Shaping a nanobody to a ferredoxin surface

The surface we are looking at runs across several beta strands, out over the neighbouring loops and onto the edge of a helix, mixing charged, polar and greasy side chains. It belongs to a 2Fe-2S ferredoxin-type domain-containing protein from Lacimicrobium.

Here is the target: MTAIRFIQPDGNAITINAESGVSLMVAAQENDLPGMAAICGGCCSCGTCHVQLPPESAEKVPAPYVGEQQILAQLPTATSGSRLACQVVVTDALENISVQLLEP

And here is our starting binder, a nanobody of 117 residues: DVQLVESGGGVVQPGGSLRLSCVASGYDFSYLSMGWYRQAPGKEREKVAHITIYGHASYADSAKGRFTISRDESKNTVYLQMNSLRPEDTAAYYCRALPWEDIADYWGQGTLVTVSS

Here is the predicted structure of the unmutated complex.
């Protein structure tokens, strides 16, 4: 189990214990987080699972695949820390990180 | 330990403006997500604004169009510019810091804003 804090767009923060091997999106949905529930289902076709990761975490996760990069490039709020939550797999390396959800 | 010191509160007339400041120390400011909350007497603390470490700002419906959150990395400071103030904005305003590699929350002691004629 890996403790991950999800920060809502308005600053509300909820810490969950996520199972290694699931995506950040699945972990959020399993814990009924209000900013992630029932959004894209992990199809990597929408920007509604757009999150911002800490700079150091970028070295701890695989680089975005081409499909993810294309969706991120279309989001006006995307930054160097932006990922789609469905494409980020939870590992022990992500213990105690915060993940910032963005408004759709 | 993150330490937060708010300032800039005071008494203003309706329609006036105030700028709140919150100076953060004890942590790398570039890794702090920052927010402003307020609590009126007898009410629950409510969210006003939030700004990510990448500078993306969001606002409660009551603040949209009137308040602006910003951050100054060189001064380790987050600001709340409050314009078109109304009596219902009267509250204690609190700065909140959320470190990205720590699940703890940090709060300032608050600064009082009173809007009355």
């Amino acid at each position: 189990m890996t403790a991950i804090r999800f920060i809502q767009p308005d600053g509300n923060a909820i810490t969950i214990n996520a199972e290694s091997g699931v995506s950040l999106m699945v972990a959020a949905q399993e814990n009924d987080l209000p900013g992630m529930a029932a959004i894209c289902g992990g199809c990597c076709s929408c920007g509604t699972c757009h999150v911002q990761l800490p700079p150091e975490s970028a070295e701890k996760v695989p680089a975005p695949y081409v499909g993810e990069q294309q969706i991120l490039a279309q989001l006006p709020t995307a930054t160097s820390g932006s990922r789609l939550a469905c494409q980020v797999v939870v590992t022990d390396a992500l213990e105690n990180i915060s993940v910032q959800l963005l408004e759709p | 330990d993150v330490q937060l010191v708010e300032s800039g509160g005071g008494v203003v007339q309706p329609g006036g403006s105030l700028r709140l400041s919150c100076v953060a120390s004890g942590y790398d400011f570039s890794y702090l997500s920052m927010g402003w909350y307020r609590q009126a007497p007898g009410k629950e603390r409510e969210k006003v604004a939030h700004i990510t470490i990448y500078g993306h700002a969001s606002y409660a419906d009551s603040a949209k169009g009137r308040f602006t959150i910003s951050r100054d990395e060189s001064k380790n400071t987050v600001y709340l510019q409050m314009n078109s103030l109304r009596p219902e904005d009267t509250a204690a305003y609190y700065c909140r810091a959320l470190p990205w590699e720590d699940i703890a929350d940090y709060w300032g002691q608050g600064t009082l804003v009173t809007v009355s004629s």

Every structure and outcome here reflects how a computer model sees the interface, and none is a laboratory measurement. Residues are numbered straight along each chain, without an antibody numbering scheme. Each trial changes the binder and compares the result with the parent sequence, meaning the best design so far. At the outset, the model cannot place the nanobody on the target with confidence.

We begin in CDR3 with Ile103Pro. From what the model says, this likely diminishes binding. Proline stiffens a loop and removes a backbone hydrogen-bond donor, but neither version has a reliable placement, so we cannot tie the result to a contact. We keep isoleucine.

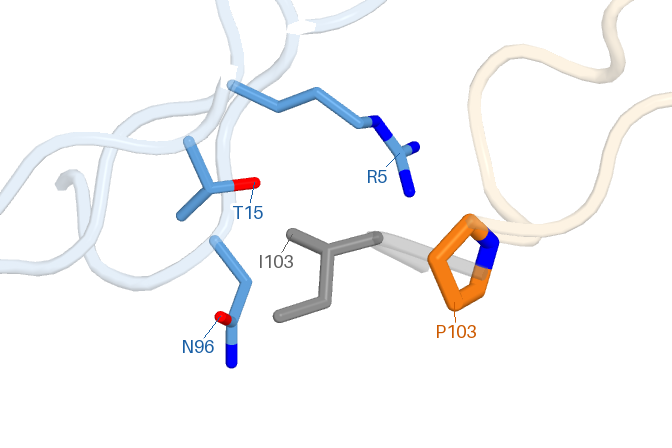
Ile103Pro with target Arg5, Thr15 and Asn96, showing the old side chain in gray, the new one in orange and target residues in blue. In every panel, a dashed line is a polar contact in that particular model; the description keeps to bonds found in a majority of the models.

Next is Tyr54Leu/Leu98Gln, in CDR2 and CDR3. Predicted binding comes out weaker than for the parent sequence. An aromatic ring gives way to a branched hydrocarbon, and a greasy side chain turns polar. The placement stays uncertain, and either change could be responsible.

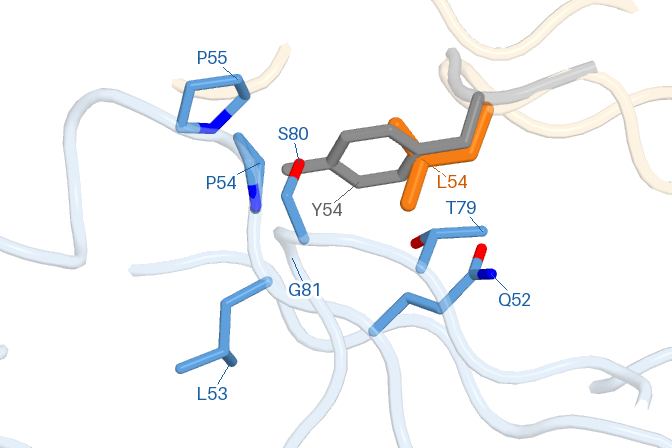
Tyr54Leu with target residues Gln52 to Pro55 and Thr79 to Gly81.

Now take Arg96Gln/Ala104Tyr, both in CDR3. This variant shows poorer binding in the prediction. It gives up a positive charge and puts a large ring where there was only a methyl group. With no dependable contacts to explain the result, we simply leave the pair behind.

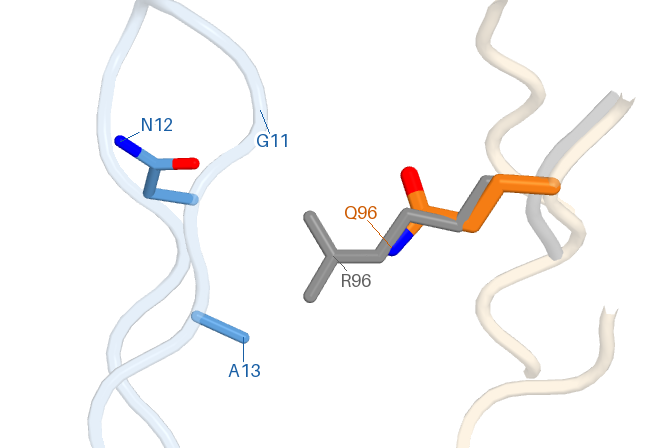
Arg96Gln with target Gly11, Asn12 and Ala13.

What about Tyr54Trp on its own? The model suggests that it reduces binding. Tryptophan keeps this CDR2 position aromatic, but is bulkier and lacks the hydroxyl. We have no trustworthy structure to consult, though we can infer that an aromatic ring alone does not replace tyrosine.

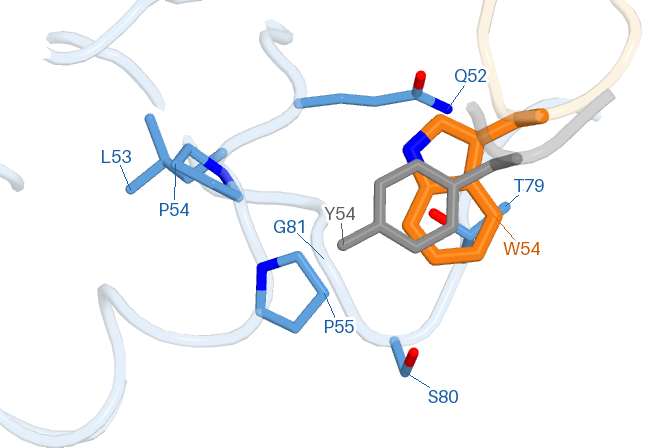
Tyr54Trp with target Gln52, Leu53, Pro54, Pro55 and Gly81.

With Tyr31Ser/Pro99Tyr, computed binding is weaker than for the parent sequence. CDR1 loses a ring while keeping a hydroxyl, and CDR3 trades a rigid proline for a large aromatic residue. The model still cannot settle the complex, so the cause is open and neither change stays.

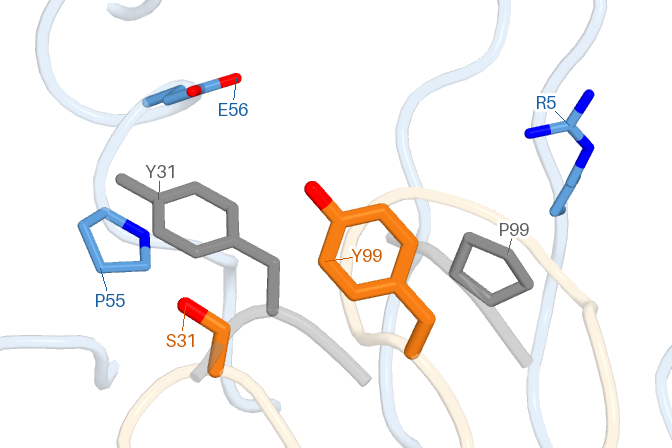
Tyr31Ser/Pro99Tyr with target Arg5, Pro55 and Glu56.

The Leu98Val/Trp100Tyr variant is predicted to bind more poorly. Both CDR3 changes are conservative, each shrinking a side chain while keeping its general character. Again there is no firm interface to read, and the parent sequence stands.

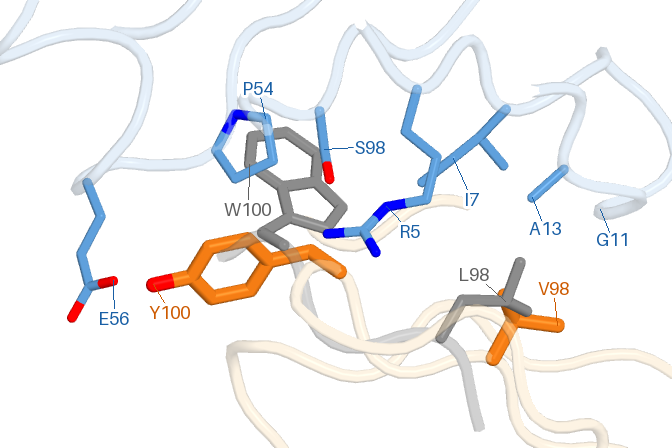
Leu98Val/Trp100Tyr with target Arg5, Ile7, Pro54 and Ser98.

Then comes Ser33Leu/Trp100Leu, which by the model's account likely lowers binding. A small polar residue in CDR1 becomes larger and greasy, while CDR3 loses a broad ring system. The docking remains unresolved, and we discard the pair without a verdict on either leucine.

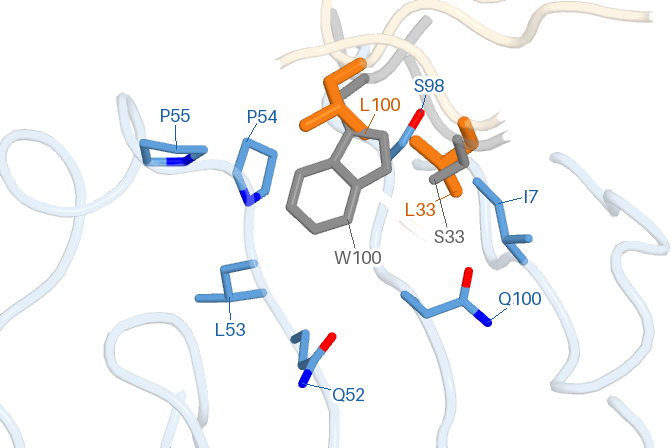
Ser33Leu/Trp100Leu with target Ile7, Gln52, Pro54, Ser98 and Gln100.

With Tyr54Trp/Leu98Ser, modelled binding falls below that of the parent sequence. No reliable contacts emerge. The tryptophan was already unfavorable alone, so all we learn is that a small polar residue at CDR3 position 98 does not rescue it.

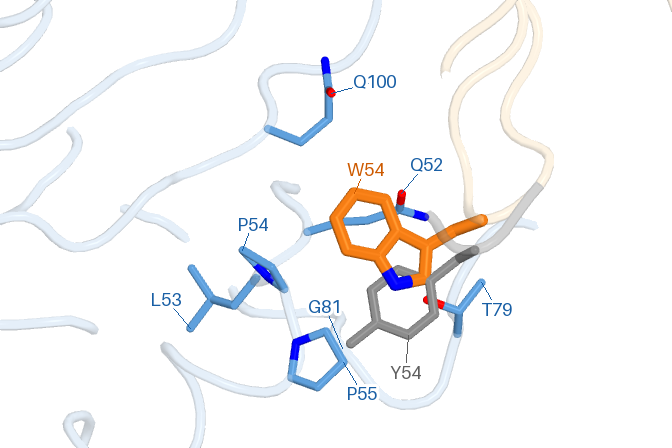
Tyr54Trp with target Gln52, Pro54, Pro55, Thr79 and Gln100.

Now consider Tyr27Gln/Glu101Asn, in CDR1 and CDR3. This variant shows better predicted binding, and we have a placement we can interpret. The binder's Gln27 makes no consistent contact with the target. Its Asn101 just grazes target Glu56 and Asn96.

That neighbourhood suggests an explanation. A glutamate at binder position 101 would bring negative charge close to target Glu56, whereas asparagine is polar but neutral. Relief of repulsion is plausible, although the two changes are not separated here. Both enter the parent sequence.

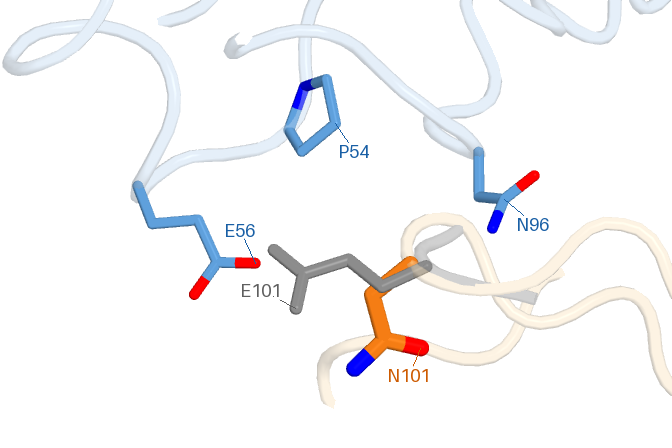
Glu101Asn with target Pro54, Glu56 and Asn96.

From that design we try Tyr31Gly/Pro99Arg. The model says this likely diminishes binding greatly. In the parent sequence, Tyr31 of CDR1 lies against the target's helical Pro55 and Glu56, and hydrogen bonds to the glutamate. Pro99 of CDR3 makes backbone hydrogen bonds with target Arg5 and Ser98.

The variant has no convincing placement. Glycine offers nothing to replace the ring, and arginine may both loosen the loop and put positive charge near target Arg5. Either could account for the loss, and we keep neither.

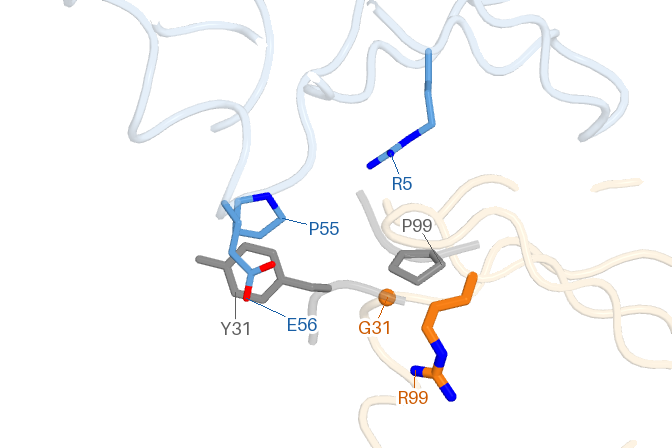
Tyr31Gly/Pro99Arg with target Arg5, Pro55 and Glu56.

With His50Gln, in CDR2, predicted binding comes out stronger than for the parent sequence. The histidine rests against Gly11 of the target, whereas the glutamine hydrogen bonds to target Gln100. Elsewhere, the salt bridge between binder Asp105 and target Arg5 disappears.

Because this is a single change, we can credit it. A flexible amide is a natural partner for another amide, and in this setting the new bond seems to outweigh what is lost. Gln50 is carried forward.

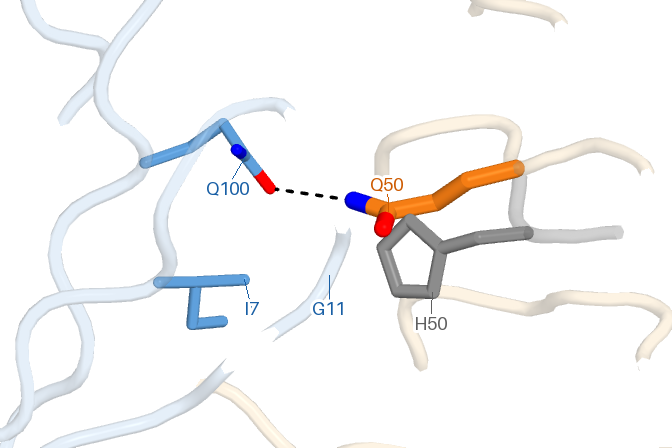
His50Gln with target Ile7, Gly11 and Gln100.

The Tyr54Ile variant shows far poorer binding in the model. The parent's tyrosine reaches from CDR2 to target Gln52, Thr79 and Gly81, and hydrogen bonds to the backbone of target Leu53. With isoleucine, the model loses confidence in the whole placement.

Isoleucine is shorter, branches close to the backbone and has no polar tip. Taken with the tryptophan result, this suggests that the position wants tyrosine's particular shape and polarity, so tyrosine stays.

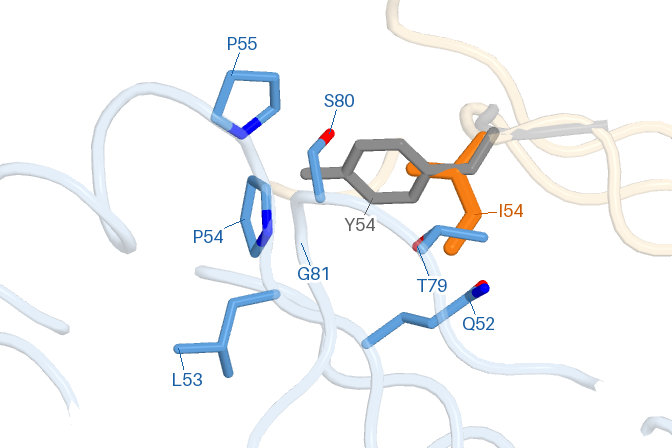
Tyr54Ile laid onto the earlier design's pose, with target Gln52, Leu53, Thr79 and Gly81.

Next we take Gln50His/Ile53Pro/Trp100Leu. From what the model says, the combination likely enhances binding. In CDR2, the restored His50 gives up the hydrogen bond to target Gln100 and leans against target Asp10 and Gly11. Position 53 moves from target Pro55, as isoleucine, to target Gln100, as proline. In CDR3, Leu100 lets go of target Ile7 and Leu53, but keeps the tryptophan's contacts with Gln52, Pro54, Ser98 and Gln100, including the backbone-to-backbone hydrogen bond with Ser98.

The rest of the binder adjusts too. Its Ser33 now touches target Ile7 and hydrogen bonds to target Gln100, and its Tyr31 meets target Gln52. Meanwhile, binder Lys47 stops resting against target Asp10, and binder Thr52 and Tyr54 lose their hydrogen bonds to target Gln52 and Leu53, respectively.

Perhaps the smaller leucine and stiffer CDR2 let the nanobody seat differently, with Ser33 taking over as the partner of target Gln100. No single change can claim the gain, and all three go forward. Notice that Trp100Leu was also part of an unfavorable pair earlier, so context matters.

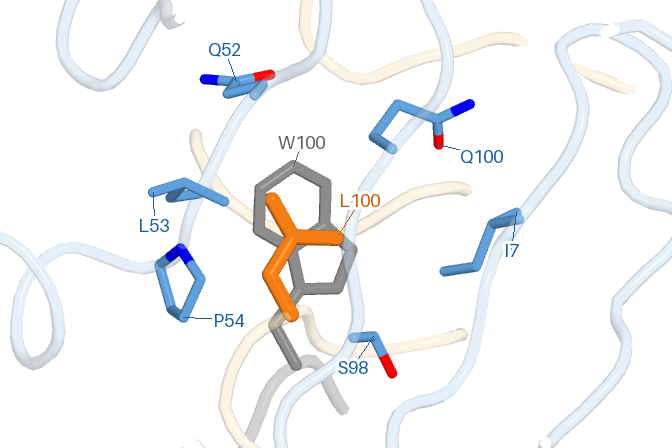
Trp100Leu with target Ile7, Gln52, Leu53, Pro54, Ser98 and Gln100.

With Tyr31Gln/Asp105Tyr, binding is computed to be much weaker than for the parent sequence. In that parent, Tyr31 of CDR1 sits against target Gln52 and Pro55 and hydrogen bonds to target Ser80, while Asp105 of CDR3 again forms a salt bridge with target Arg5. Glutamine lacks the flat ring, and tyrosine lacks the negative charge. The placement becomes unreliable, possibly because both supports go at once, and the pair is dropped.

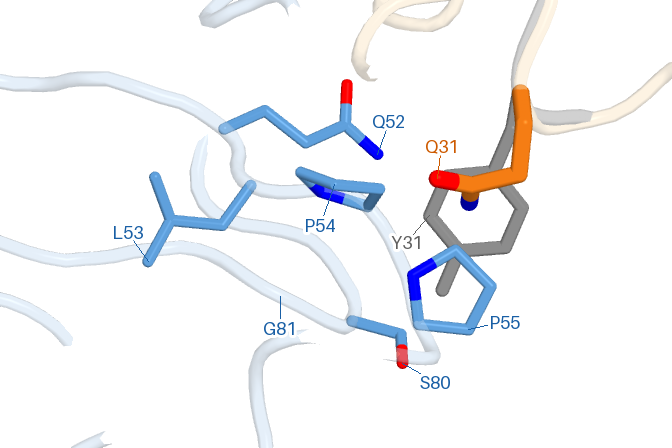
Tyr31Gln laid onto the earlier design's pose, with target Gln52, Pro55 and Ser80.

The His50Phe/Asp105Arg variant shows far poorer predicted binding. Phenylalanine puts a wholly nonpolar ring in CDR2, where histidine meets target Asp10 and Gly11. Arginine reverses the CDR3 charge that pairs with target Arg5. No credible complex remains. Repulsion is a tempting explanation, but we cannot separate it from the phenylalanine, and we keep the parent sequence.

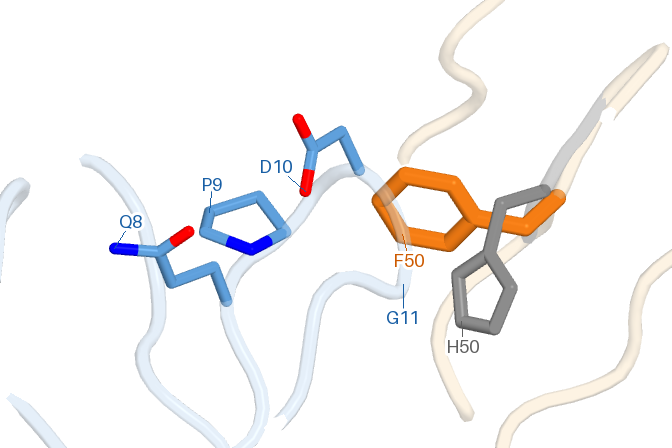
His50Phe laid onto the earlier design's pose, with target Gln8, Pro9, Asp10 and Gly11.

Now we try Gln27Tyr/Asn101His. The model indicates that this likely enhances binding by a large margin. Where Gln27 had no lasting contact, the restored CDR1 tyrosine lies against target Glu56 and hydrogen bonds to it. In CDR3, His101 only brushes target Pro54, Glu56 and Asn96, as asparagine did, and now Ile97 as well. Binder Ser30 gains a backbone hydrogen bond with target Gln52, while binder His56 leaves target Glu103.

Tyrosine offers the clearer explanation, since its hydroxyl suits a carboxylate and its ring can cover the rest of that side chain. Still, histidine may contribute, and both are carried forward. In hindsight, the earlier gain from Tyr27Gln/Glu101Asn probably owed more to removing the glutamate.

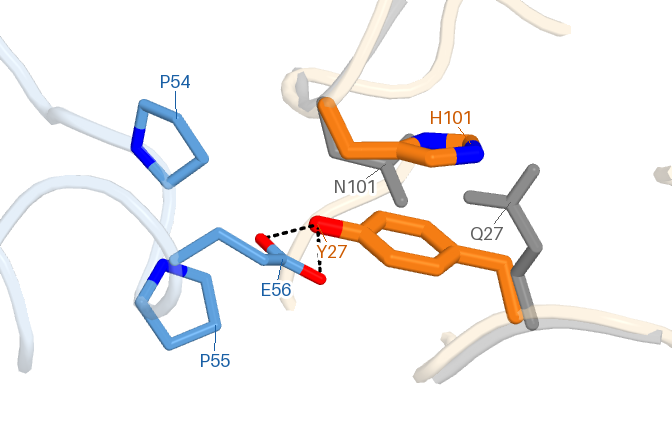
Gln27Tyr/Asn101His with target Pro54, Pro55 and Glu56.

With Pro53Leu/His101Glu, predicted binding comes out weaker than for the parent sequence. Leucine in CDR2 touches the same target residues as proline, Gln52 and Gln100. Glutamate in CDR3, however, brings its negative charge close to target Glu56. Binder Ser30 loses its bond to target Gln52, and binder Tyr31 draws away from target Gln52 and Pro54, although binder His56 regains target Glu103.

Charge repulsion fits everything we have seen at position 101, though losing proline's rigidity could also matter. Neither change is kept.

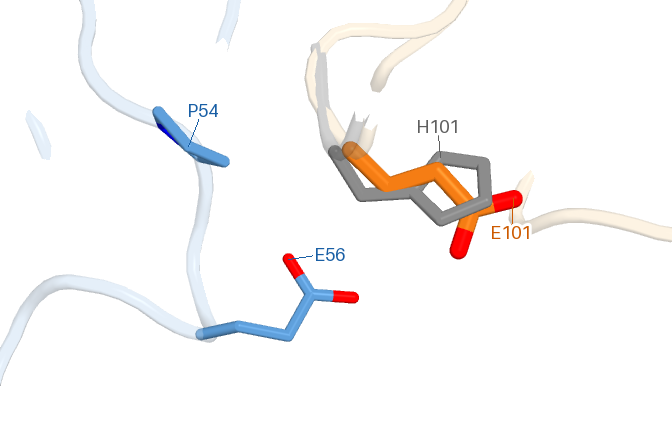
His101Glu with target Pro54 and Glu56.

The Ser33Tyr/Tyr54Thr variant is expected to bind far more poorly. In the parent sequence, Ser33 of CDR1 fits against target Ile7 and hydrogen bonds to target Gln100, and Tyr54 of CDR2 now rests on target Thr77 and Leu102. The variant cannot be placed with confidence. A ring may be too large for the serine's space, and threonine may be too short to reach the tyrosine's partners. We keep neither.

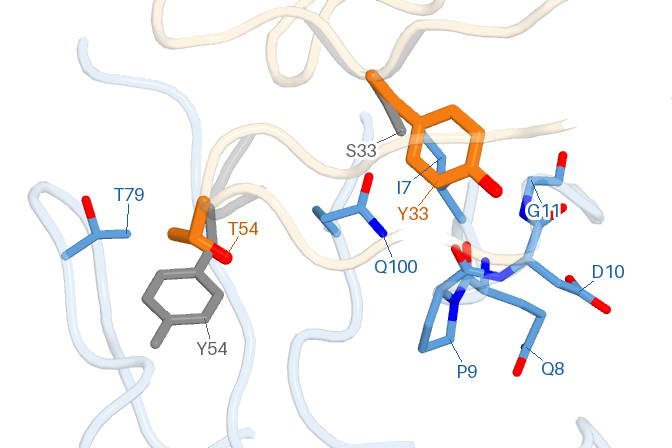
Ser33Tyr/Tyr54Thr laid onto the earlier design's pose, with target Ile7, Pro9, Thr79 and Gln100.

The best design overall is therefore the one produced by Gln27Tyr/Asn101His. It is predicted to bind far better than the start, with a confidently modelled interface. Since positions 27 and 50 have returned to their original residues, the net change is just Ile53Pro/Trp100Leu/Glu101His.

Here is its sequence: DVQLVESGGGVVQPGGSLRLSCVASGYDFSYLSMGWYRQAPGKEREKVAHITPYGHASYADSAKGRFTISRDESKNTVYLQMNSLRPEDTAAYYCRALPLHDIADYWGQGTLVTVSS

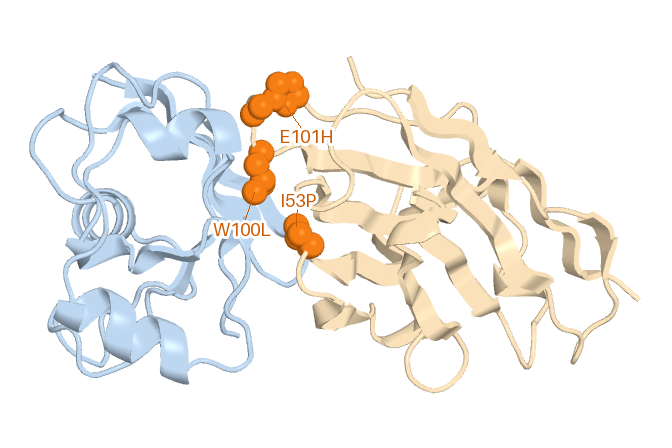
The whole final complex, with the target in pale blue, the binder in pale orange and the side chains that differ from the start as orange spheres.

So what does this target want from a binder? Along the strands, the predictions favor a CDR3 that offers its backbone. Binder Pro99, Ile103 and Ala104 make backbone hydrogen bonds with target Arg5, and Leu100 and Asp102 do so with target Ser98. Binder Leu98 and Leu100 supply medium-sized greasy side chains, the first against target Arg5 and Ile7, the second against Gln52, Pro54, Ser98 and Gln100. An acidic residue at binder position 105 complements target Arg5.

Around the helix and loops, the predictions favor tyrosines: binder Tyr27 at target Glu56, Tyr31 across Gln52, Pro54, Pro55 and Ser80, and Tyr54 on Thr77 and Leu102. They also favor a small polar residue at binder position 33 and, in this setting, proline at 53, both beside target Gln100. At the target's Asp10 and Gly11, the modelled partners are polar, with binder His50 and Ser58 making contact and Lys47 and Arg96 hydrogen bonding to the backbone.

The predictions argue most directly against replacing binder Tyr54. On evidence from combined changes, they also discourage removing the ring at 31, adding bulk at 33, giving up Pro99 or Asp105, and putting a negative charge at 101, next to the target's Glu56.